# Substitutions in a nanobody directed at UPF0250 protein A8O14_10930

## The starting design

The starting design is a 123-residue nanobody (VHH) modelled mainly against the β-strands of its target, UPF0250 protein A8O14_10930 from Pseudomonadota. All structures and changes in binding described here come from computation, not experiment.

Target sequence: MAEEKSLIEYPSLFPIKVMGKNNPEYLPAIIHIAKQFDPTFDESKVEQRLSKDGNYLGITLPITATSREQLDELYRTLSTHPLVSIVL

Starting binder sequence: EVQLVESGGRLVRTGGSLRLSCAASGFTFSDIIMGWFRQAPGKEREVVAAINVENDRTWHADFVKGRFTISRDNAKNTVYLQMNSLKPEDTAVYYCAAIELDEDDDDKLDIYWGQGTQVTVSS

The predicted pose of the binder on its target:
């Protein structure tokens, strides 16, 4: 029996990794987007990591994923934001 | 010790193709993002493409979508950038990067850079 056919079960916690240049508007913008797509989003659990040279800020968003469509729209919205470099 | 060695940069004609390689070593491979950045003379370094080595999700900058593809070889810790339909504005030094996102490593974003490989696209 092939386990590779299993799908993500919803709802589930899905940590989204975002990286952008270190800008004071970056984190608020990312949190605002997260709240639009996840009404249960808990911003107190957001993790931040600053690069050694101080030029990049990595953020982990603990999203409660409710569907593939919700995840896809969230990734698209984050990816098009001018302060965001990488979403994975 | 983390080491990133890029190769494959050279002079190509407009419309040509080129594949860059980045051999990575010295990682404990969990929660790593590998990526390609580029820097043209007088410009800031910009991200071109990235891949999450844990789940193989990829990301490409809009200015390269449909033309460049990031990939990796699971067995060799090697990341590739396939570059098609090259334009003179793609002329830059291309850098491989490894971005360590280990949440257990106490809150630093470690970015490791290669030495860069020159890509020149002639008219």
């Amino acid at each position: 029996m092939a386990e590779e056919k299993s799908l993500i079960e919803y709802p589930s916690l899905f940590p989204i990794k975002v990286m952008g240049k270190n800008n004071p508007e970056y984190l608020p913008a990312i949190i605002h987007i997260a709240k639009q797509f996840d009404p249960t989003f808990d911003e107190s659990k957001v993790e931040q990591r600053l690069s050694k040279d101080g030029n990049y800020l990595g953020i982990t968003l603990p999203i409660t994923a409710t569907s593939r469509e919700q995840l896809d729209e969230l990734y698209r919205t984050l990816s098009t934001h001018p302060l965001v470099s990488i979403v994975l | 010790e983390v080491q990133l060695v890029e190769s494959g940069g050279r002079l190509v004609r407009t419309g040509g193709s080129l594949r860059l390689s980045c051999a990575a070593s010295g990682f404990t491979f969990s929660d790593i993002i590998m990526g390609w950045f580029r820097q043209a003379p007088g410009k800031e370094r910009e991200v071109v493409a990235a891949i999450n080595v844990e789940n193989d999700r990829t990301w490409h900058a809009d200015f390269v979508k449909g033309r460049f593809t990031i990939s990796r070889d699971n067995a060799k810790n090697t990341v590739y950038l396939q570059m098609n339909s090259l334009k003179p504005e793609d002329t830059a030094v291309y850098y491989c990067a490894a971005i360590e996102l280990d949440e257990d490593d106490d809150d630093k974003l470690d970015i490791y850079w290669g030495q860069g490989t020159q890509v020149t696209v002639s008219s």

Numbering is sequential along each chain and follows no antibody scheme. The binder's CDR3 lies over target Met19, Tyr56 and the strand from Arg49 to Ser51, while CDR2 covers Ser85, Ile86 and Leu88 at the target's C-terminus. Binder Asp31 and Glu44 form salt bridges with target Lys17 and Lys21, respectively. Each variant is made from the current lead and compared with it, beginning with this design.

## Thr58 to Arg

Binder Thr58, in CDR2, has no consistent contact with the target. Changing it to Arg has a neutral predicted effect, and Thr stays. The variant cannot be placed reliably on the target, so the arginine's contacts are unknown.

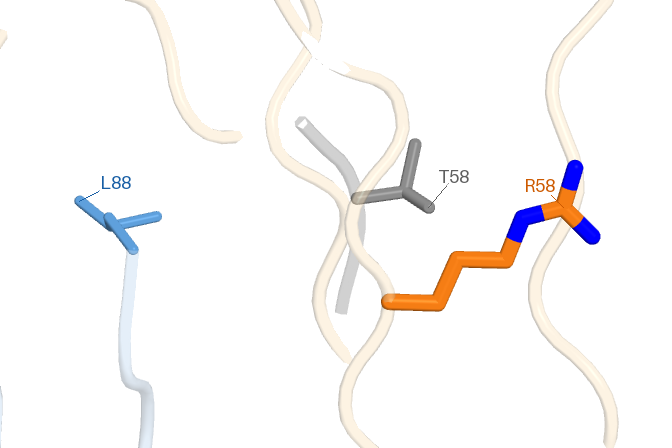
Thr58 to Arg near target Leu88, with the old side chain gray, the new one orange and the target blue. Each close-up shows one of several predicted models, with close polar atoms joined by dashes; the text follows the consensus of the predictions, so the two can differ.

## Asp31 to Glu and Asp107 to Gln

This variant changes Asp31, the CDR1 partner of target Lys17, to Glu, and Asp107, which grazes target Gln48, Arg49 and Leu50, to Gln. Predicted binding is about the same, and neither substitution is kept. The pose is too uncertain to show whether the salt bridge survives.

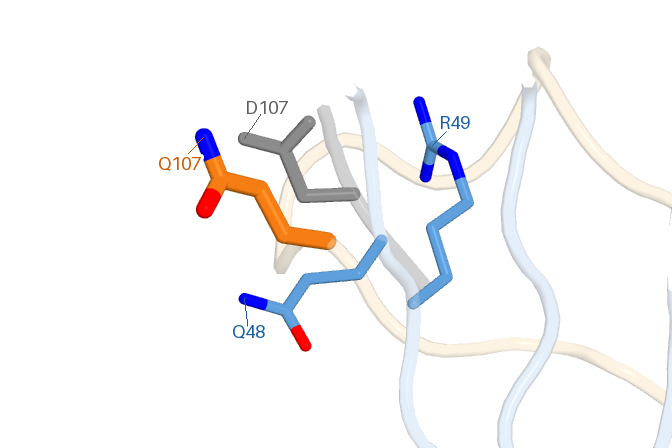
Asp107 to Gln, with target Gln48 and Arg49.

## Lys108 to Thr

Lys108 in CDR3, which only brushes target Arg49 and Leu50, becomes Thr. The predicted effect is negligible, leaving the current lead in place. Thr108 rests against target Lys52 and binder Trp59 gains contact with target Ile86, but these additions apparently count for little.

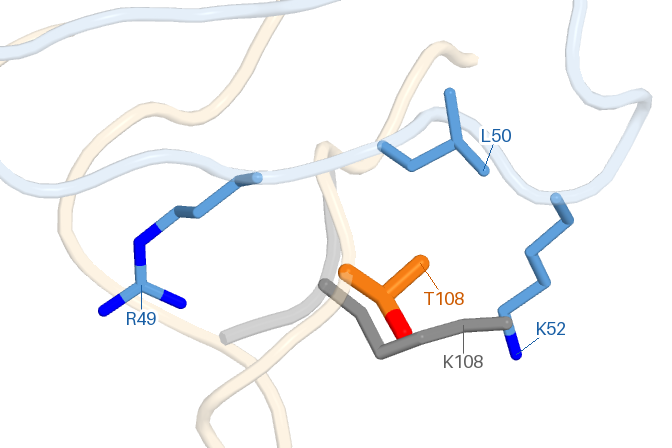
Lys108 to Thr, with target Arg49, Leu50 and Lys52.

## Trp59 to Ser

Ser replaces Trp59, a CDR2 residue that lies against target Ser85. The predicted effect is positive, and this variant becomes the current lead. Ser59 contacts target Leu88 instead, and binder Arg57 now reaches Leu88 too. Removing the bulky indole may let CDR2 settle more closely around the end of the target's last strand.

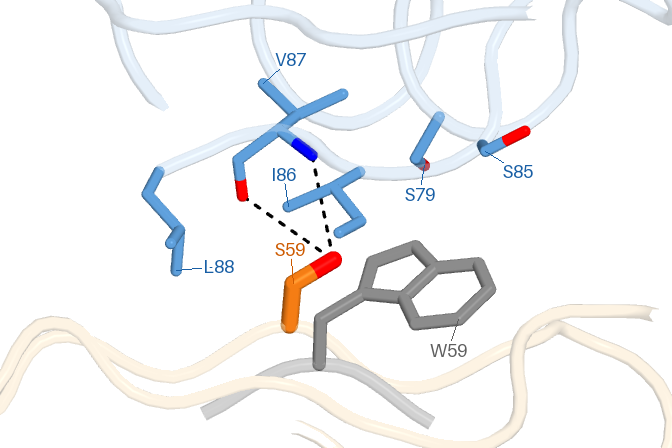
Trp59 to Ser, with target Ser79 and Ser85 through Leu88.

## Glu103 to Asp

Glu103 in CDR3, at the edge of contact with target Arg49, is shortened to Asp. The prediction hardly moves, so Glu is retained. Asp103 is just as peripheral, which suggests that the length of this acid matters little. Binder Ser59 loses its contact with target Leu88 at no evident cost.

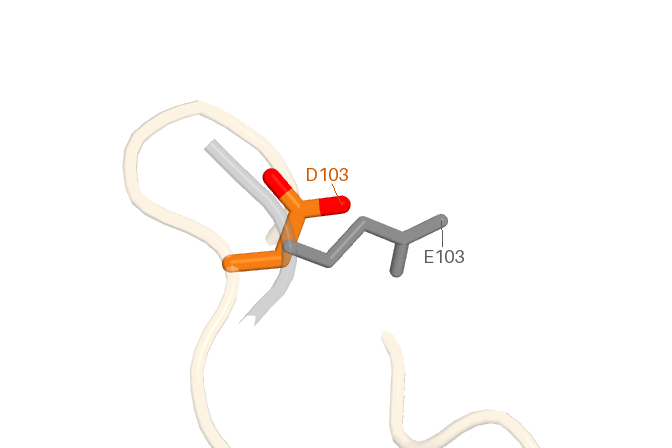
Glu103 to Asp, with the old binder overlaid on the new pose and no target residue near enough to draw.

## Leu109 to Met

Binder Leu109 sits among target Met19, Arg49, Ser51 and Tyr56, with its backbone hydrogen-bonded to that of Leu50. Substituting Met has a positive predicted effect and is carried forward.

Met109 keeps those contacts, extends to target Leu57 and Gly58, and adds a backbone hydrogen bond with Lys52. Its longer, unbranched side chain probably fits farther across the sheet while remaining nonpolar.

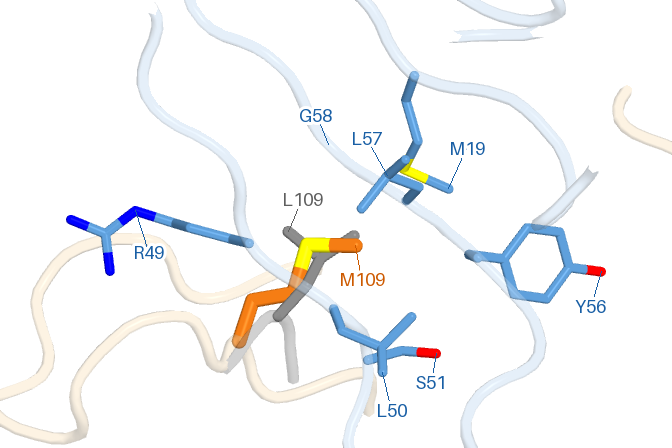
Leu109 to Met, with target Met19, Arg49 through Ser51, and Tyr56 through Gly58.

## Ala50 to Pro and Ser59 to Arg

In the current lead, binder Ala50 touches target Ile86, while Ser59 lies against Ile86 and Leu88 and now hydrogen-bonds to the backbone of target Val87. Changing Ala50 to Pro and Ser59 to Arg gives a negative predicted effect, and both are dropped.

Pro50 touches Ile86 and Leu88, but Arg59 trades the serine's contacts for target Tyr75. The lost hydrogen bond is a plausible cause, although proline could also strain the binder's backbone.

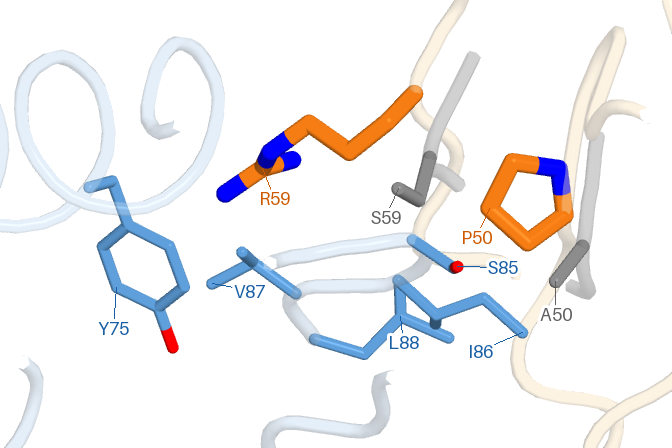
Ala50 to Pro and Ser59 to Arg, with target Tyr75 and Ser85 through Leu88.

## Ala50 to Ser and Ile51 to Leu

Here Ala50, against target Ile86, becomes Ser, and Ile51, which skims target Leu88, becomes Leu. The pair is negative for predicted binding and is not kept. Ser50 still meets Ile86, but Leu51 has no stable contact and binder Ser59 loses Leu88. Either a hydroxyl beside a nonpolar side chain or a shift in CDR2 could be responsible.

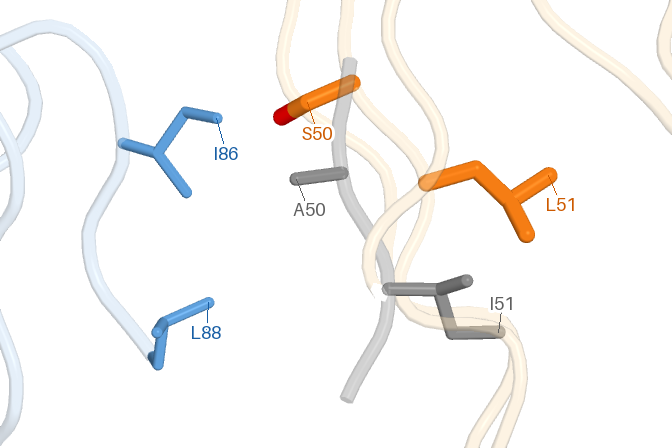
Ala50 to Ser and Ile51 to Leu, with target Ile86 and Leu88.

## Ser59 to Trp

Ser59, which engages target Ile86, Val87 and Leu88, reverts to the original Trp. The predicted effect is negative, so Ser remains. Trp59 covers Ser85, Ile86 and Leu88 but makes no hydrogen bond to Val87. Broad contact from a large ring apparently does not make up for the fit of a small polar group.

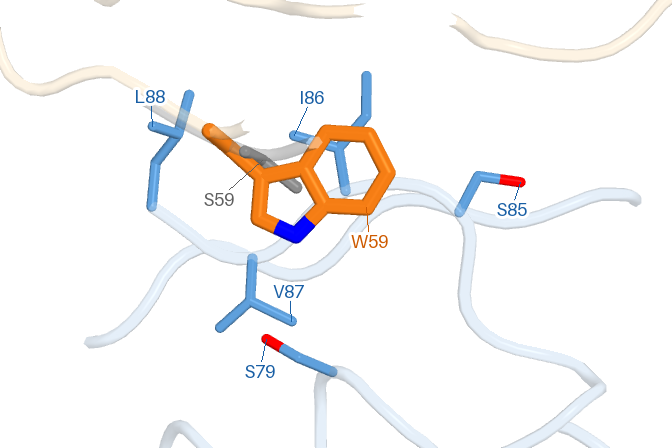
Ser59 to Trp, with target Ser79 and Ser85 through Leu88.

## Ser59 to Val

The same serine, with its hydrogen bond to target Val87, is changed to Val. This has a negative predicted effect, and the current lead stands. Val59 retains only the Leu88 contact. Since valine is fairly small, avoiding bulk seems insufficient, and the serine's hydroxyl or unbranched shape probably matters too.

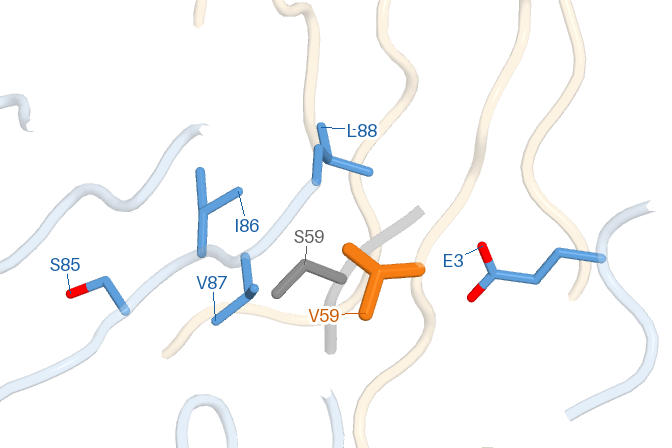
Ser59 to Val, with target Glu3 and Ser85 through Leu88.

## Lys108 to Leu

Leu takes the place of Lys108, which lightly touches target Arg49 and Leu50. No appreciable effect is predicted, and Lys stays. Leu108 makes firmer contact with Leu50, but the site may be too exposed to reward a nonpolar side chain.

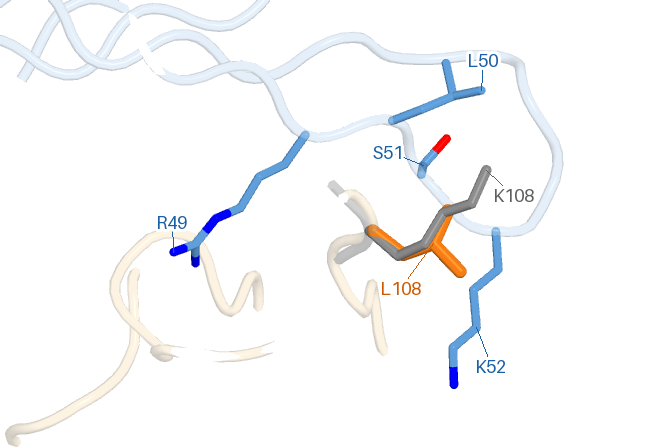
Lys108 to Leu, with target Arg49 through Lys52.

## Ile33 to Phe and Arg57 to Ile

Binder Ile33 and Arg57 both lean on target Leu88, and Arg57 also meets Tyr75. With Ile33 changed to Phe and Arg57 to Ile, the predicted effect is negative, and the variant is set aside.

Phe33 keeps Leu88 and adds target Lys17, whereas Ile57 loses Tyr75 and scarcely reaches Leu88. Binder Ser59 also loses Leu88. Looser packing around that residue may explain the result, though neither substitution can be blamed individually.

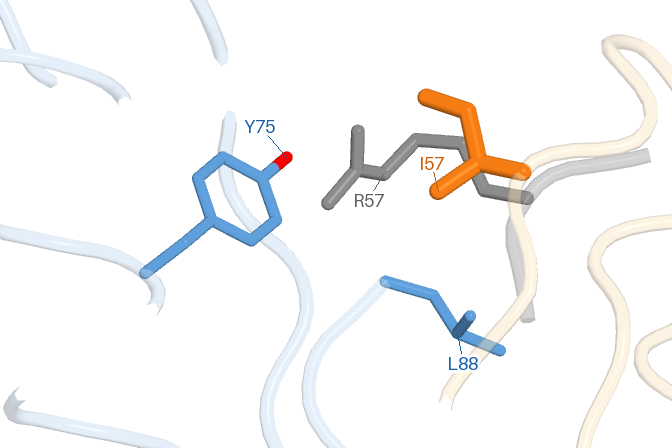
Arg57 to Ile, with target Tyr75 and Leu88.

## Lys108 to Thr alongside Ser59 and Met109

Lys108, still marginal to target Arg49 and Leu50, again becomes Thr, now in a binder carrying Ser59 and Met109. The predicted effect is neutral, and Thr is not adopted. It only brushes target Arg49, Leu50 and Lys52, consistent with a minor role for this side chain.

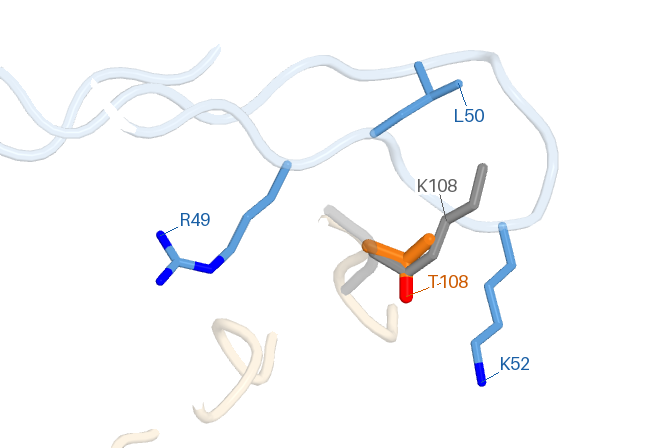
Lys108 to Thr, shown with target Arg49, Leu50 and Lys52.

## Asp105 to Asn

Changing Asp105 to Asn removes a charge from a CDR3 position with no lasting target contact. Predicted binding is essentially unchanged, as is the current lead. Asn105 also stays clear of the target. Elsewhere, binder Ile33 gains contact with target Lys17 and Met109 loses its backbone bond with target Lys52, shifts that may offset each other.

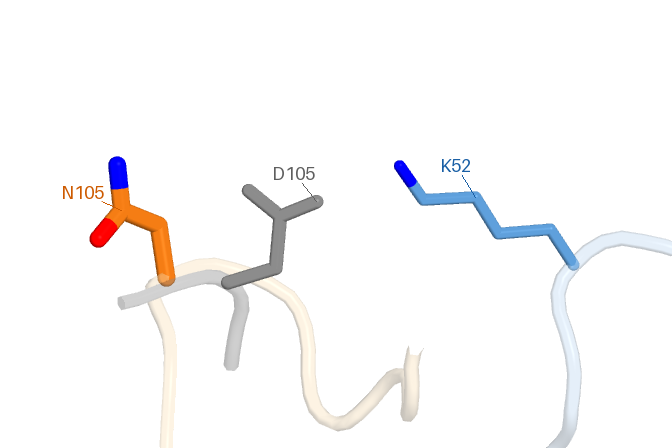
Asp105 to Asn, with target Lys52.

## Leu101 to Asp and Asp106 to Pro

In CDR3, Leu101, which rests on target Lys17, becomes Asp, and Asp106, which has no regular target partner, becomes Pro. Together they have a positive predicted effect, and both enter the current lead.

Asp101 lies against target Arg49 and forms a salt bridge with it, while binder Asp102 gains a salt bridge with target Lys52. Pro106 only grazes target Gln48 and Arg49. Acids plausibly suit this basic patch, and proline may stiffen the loop that presents them, but the two contributions cannot be separated.

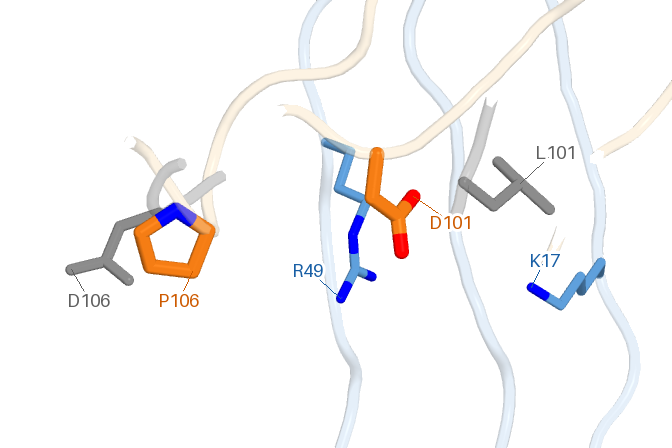
Leu101 to Asp and Asp106 to Pro, with target Lys17 and Arg49.

## Asp110 to Tyr

Binder Asp110, which sits against target Lys52 in a salt bridge, is replaced by Tyr. The predicted effect is neutral, and Asp is retained. Tyr110 hardly touches Lys52, so this bridge appears dispensable, perhaps because binder Asp102 pairs with the same lysine.

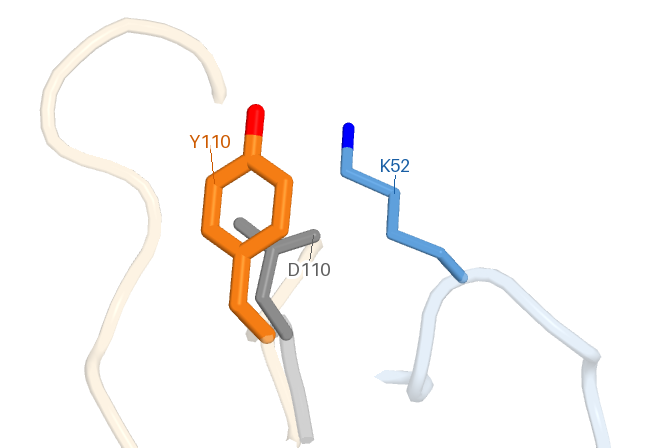
Asp110 to Tyr, with target Lys52.

## Lys108 to Asn and Ile111 to Val

In the current lead, Lys108 lies against target Leu50, and Ile111 against target Ser51 and Tyr56. Changing Lys108 to Asn and Ile111 to Val is negative for predicted binding, and neither is carried forward.

Asn108 makes only glancing contact with target Arg49, Leu50 and Lys52, while Val111 loses Tyr56 and just reaches Ser51. The earlier tolerance at position 108 points toward the shorter side chain at 111 as the cause, but no variant isolates it.

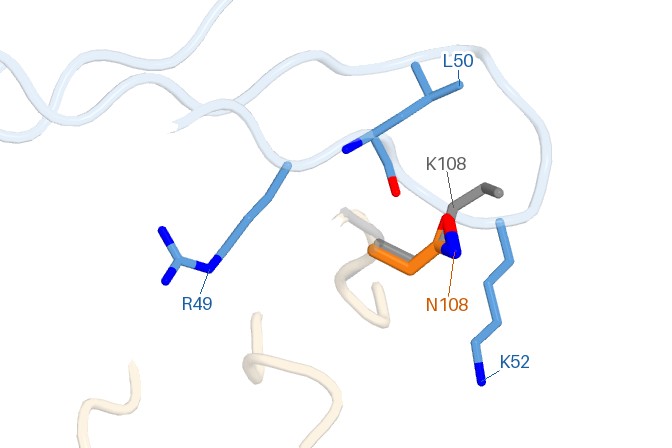
Lys108 to Asn, with target Arg49, Leu50 and Lys52.

## Asn52 to Asp

Binder Asn52, in CDR2, is in faint contact with target Lys17 and Leu88. Its substitution by Asp has a positive predicted effect, making this variant the current lead. Asp52 forms a salt bridge with Lys17, which also pairs with binder Asp31. Because Asn and Asp are nearly the same shape, the added charge is the likely reason.

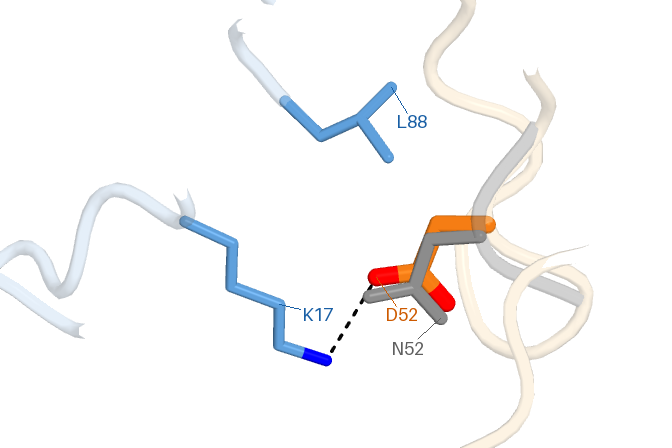
Asn52 to Asp, with target Lys17 and Leu88.

## Asp107 to Tyr

Binder Asp107, whose backbone now hydrogen-bonds to that of target Leu50, becomes Tyr. The prediction shows no real change, and Asp stays. Tyr107 makes the same bond, suggesting that this position contributes mainly through its backbone.

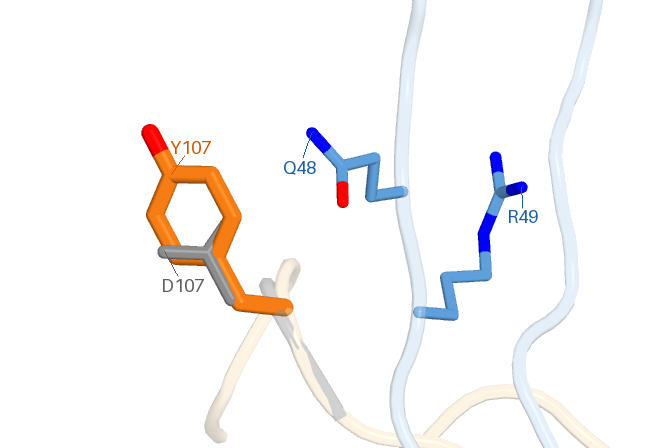
Asp107 to Tyr, with target Gln48 and Arg49.

## The resulting design

The best design overall carries Asn52 to Asp, Trp59 to Ser, Leu101 to Asp, Asp106 to Pro and Leu109 to Met. Relative to the starting design, the predicted effect is large and positive, although confidence in the modelled interface is moderate.

Final binder sequence: EVQLVESGGRLVRTGGSLRLSCAASGFTFSDIIMGWFRQAPGKEREVVAAIDVENDRTSHADFVKGRFTISRDNAKNTVYLQMNSLKPEDTAVYYCAAIEDDEDDPDKMDIYWGQGTQVTVSS

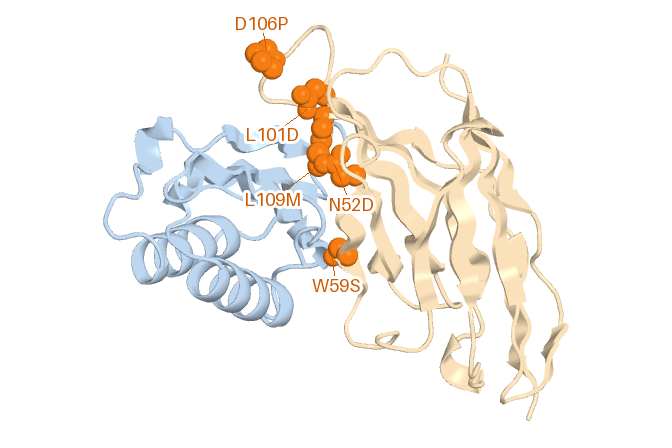
The whole final complex, with the target pale blue, the binder pale orange and side chains that differ from the start as orange spheres.

## What the predictions favor for this target

The predictions favor acidic residues facing the target's basic side chains. Binder Asp31 and Asp52 pair with target Lys17, Glu44 with Lys21, Asp101 with Arg49, and Asp102 and Asp110 with Lys52. Only Asp52 shows a predicted benefit as a single substitution. Asp101 is favored in combination with Pro106, and Asp110 can give way to Tyr.

Over target Met19 and Tyr56, they favor nonpolar side chains with enough reach: Met rather than Leu at binder position 109, and probably Ile rather than Val at 111. Backbone hydrogen bonds from positions 107 and 109 hold CDR3 along the target strand at Leu50. At the target's C-terminal strand, they favor a small hydrogen-bonding Ser at binder position 59, with Ile33, Ala50 and Arg57 gathered around target Ile86 and Leu88.

The changes to avoid are Trp or Val at position 59 and combinations that loosen the packing around target Leu88 or Tyr56. The single substitutions tried at binder positions 58, 103, 105, 107 and 108 offer no predicted gain, even where they add a contact.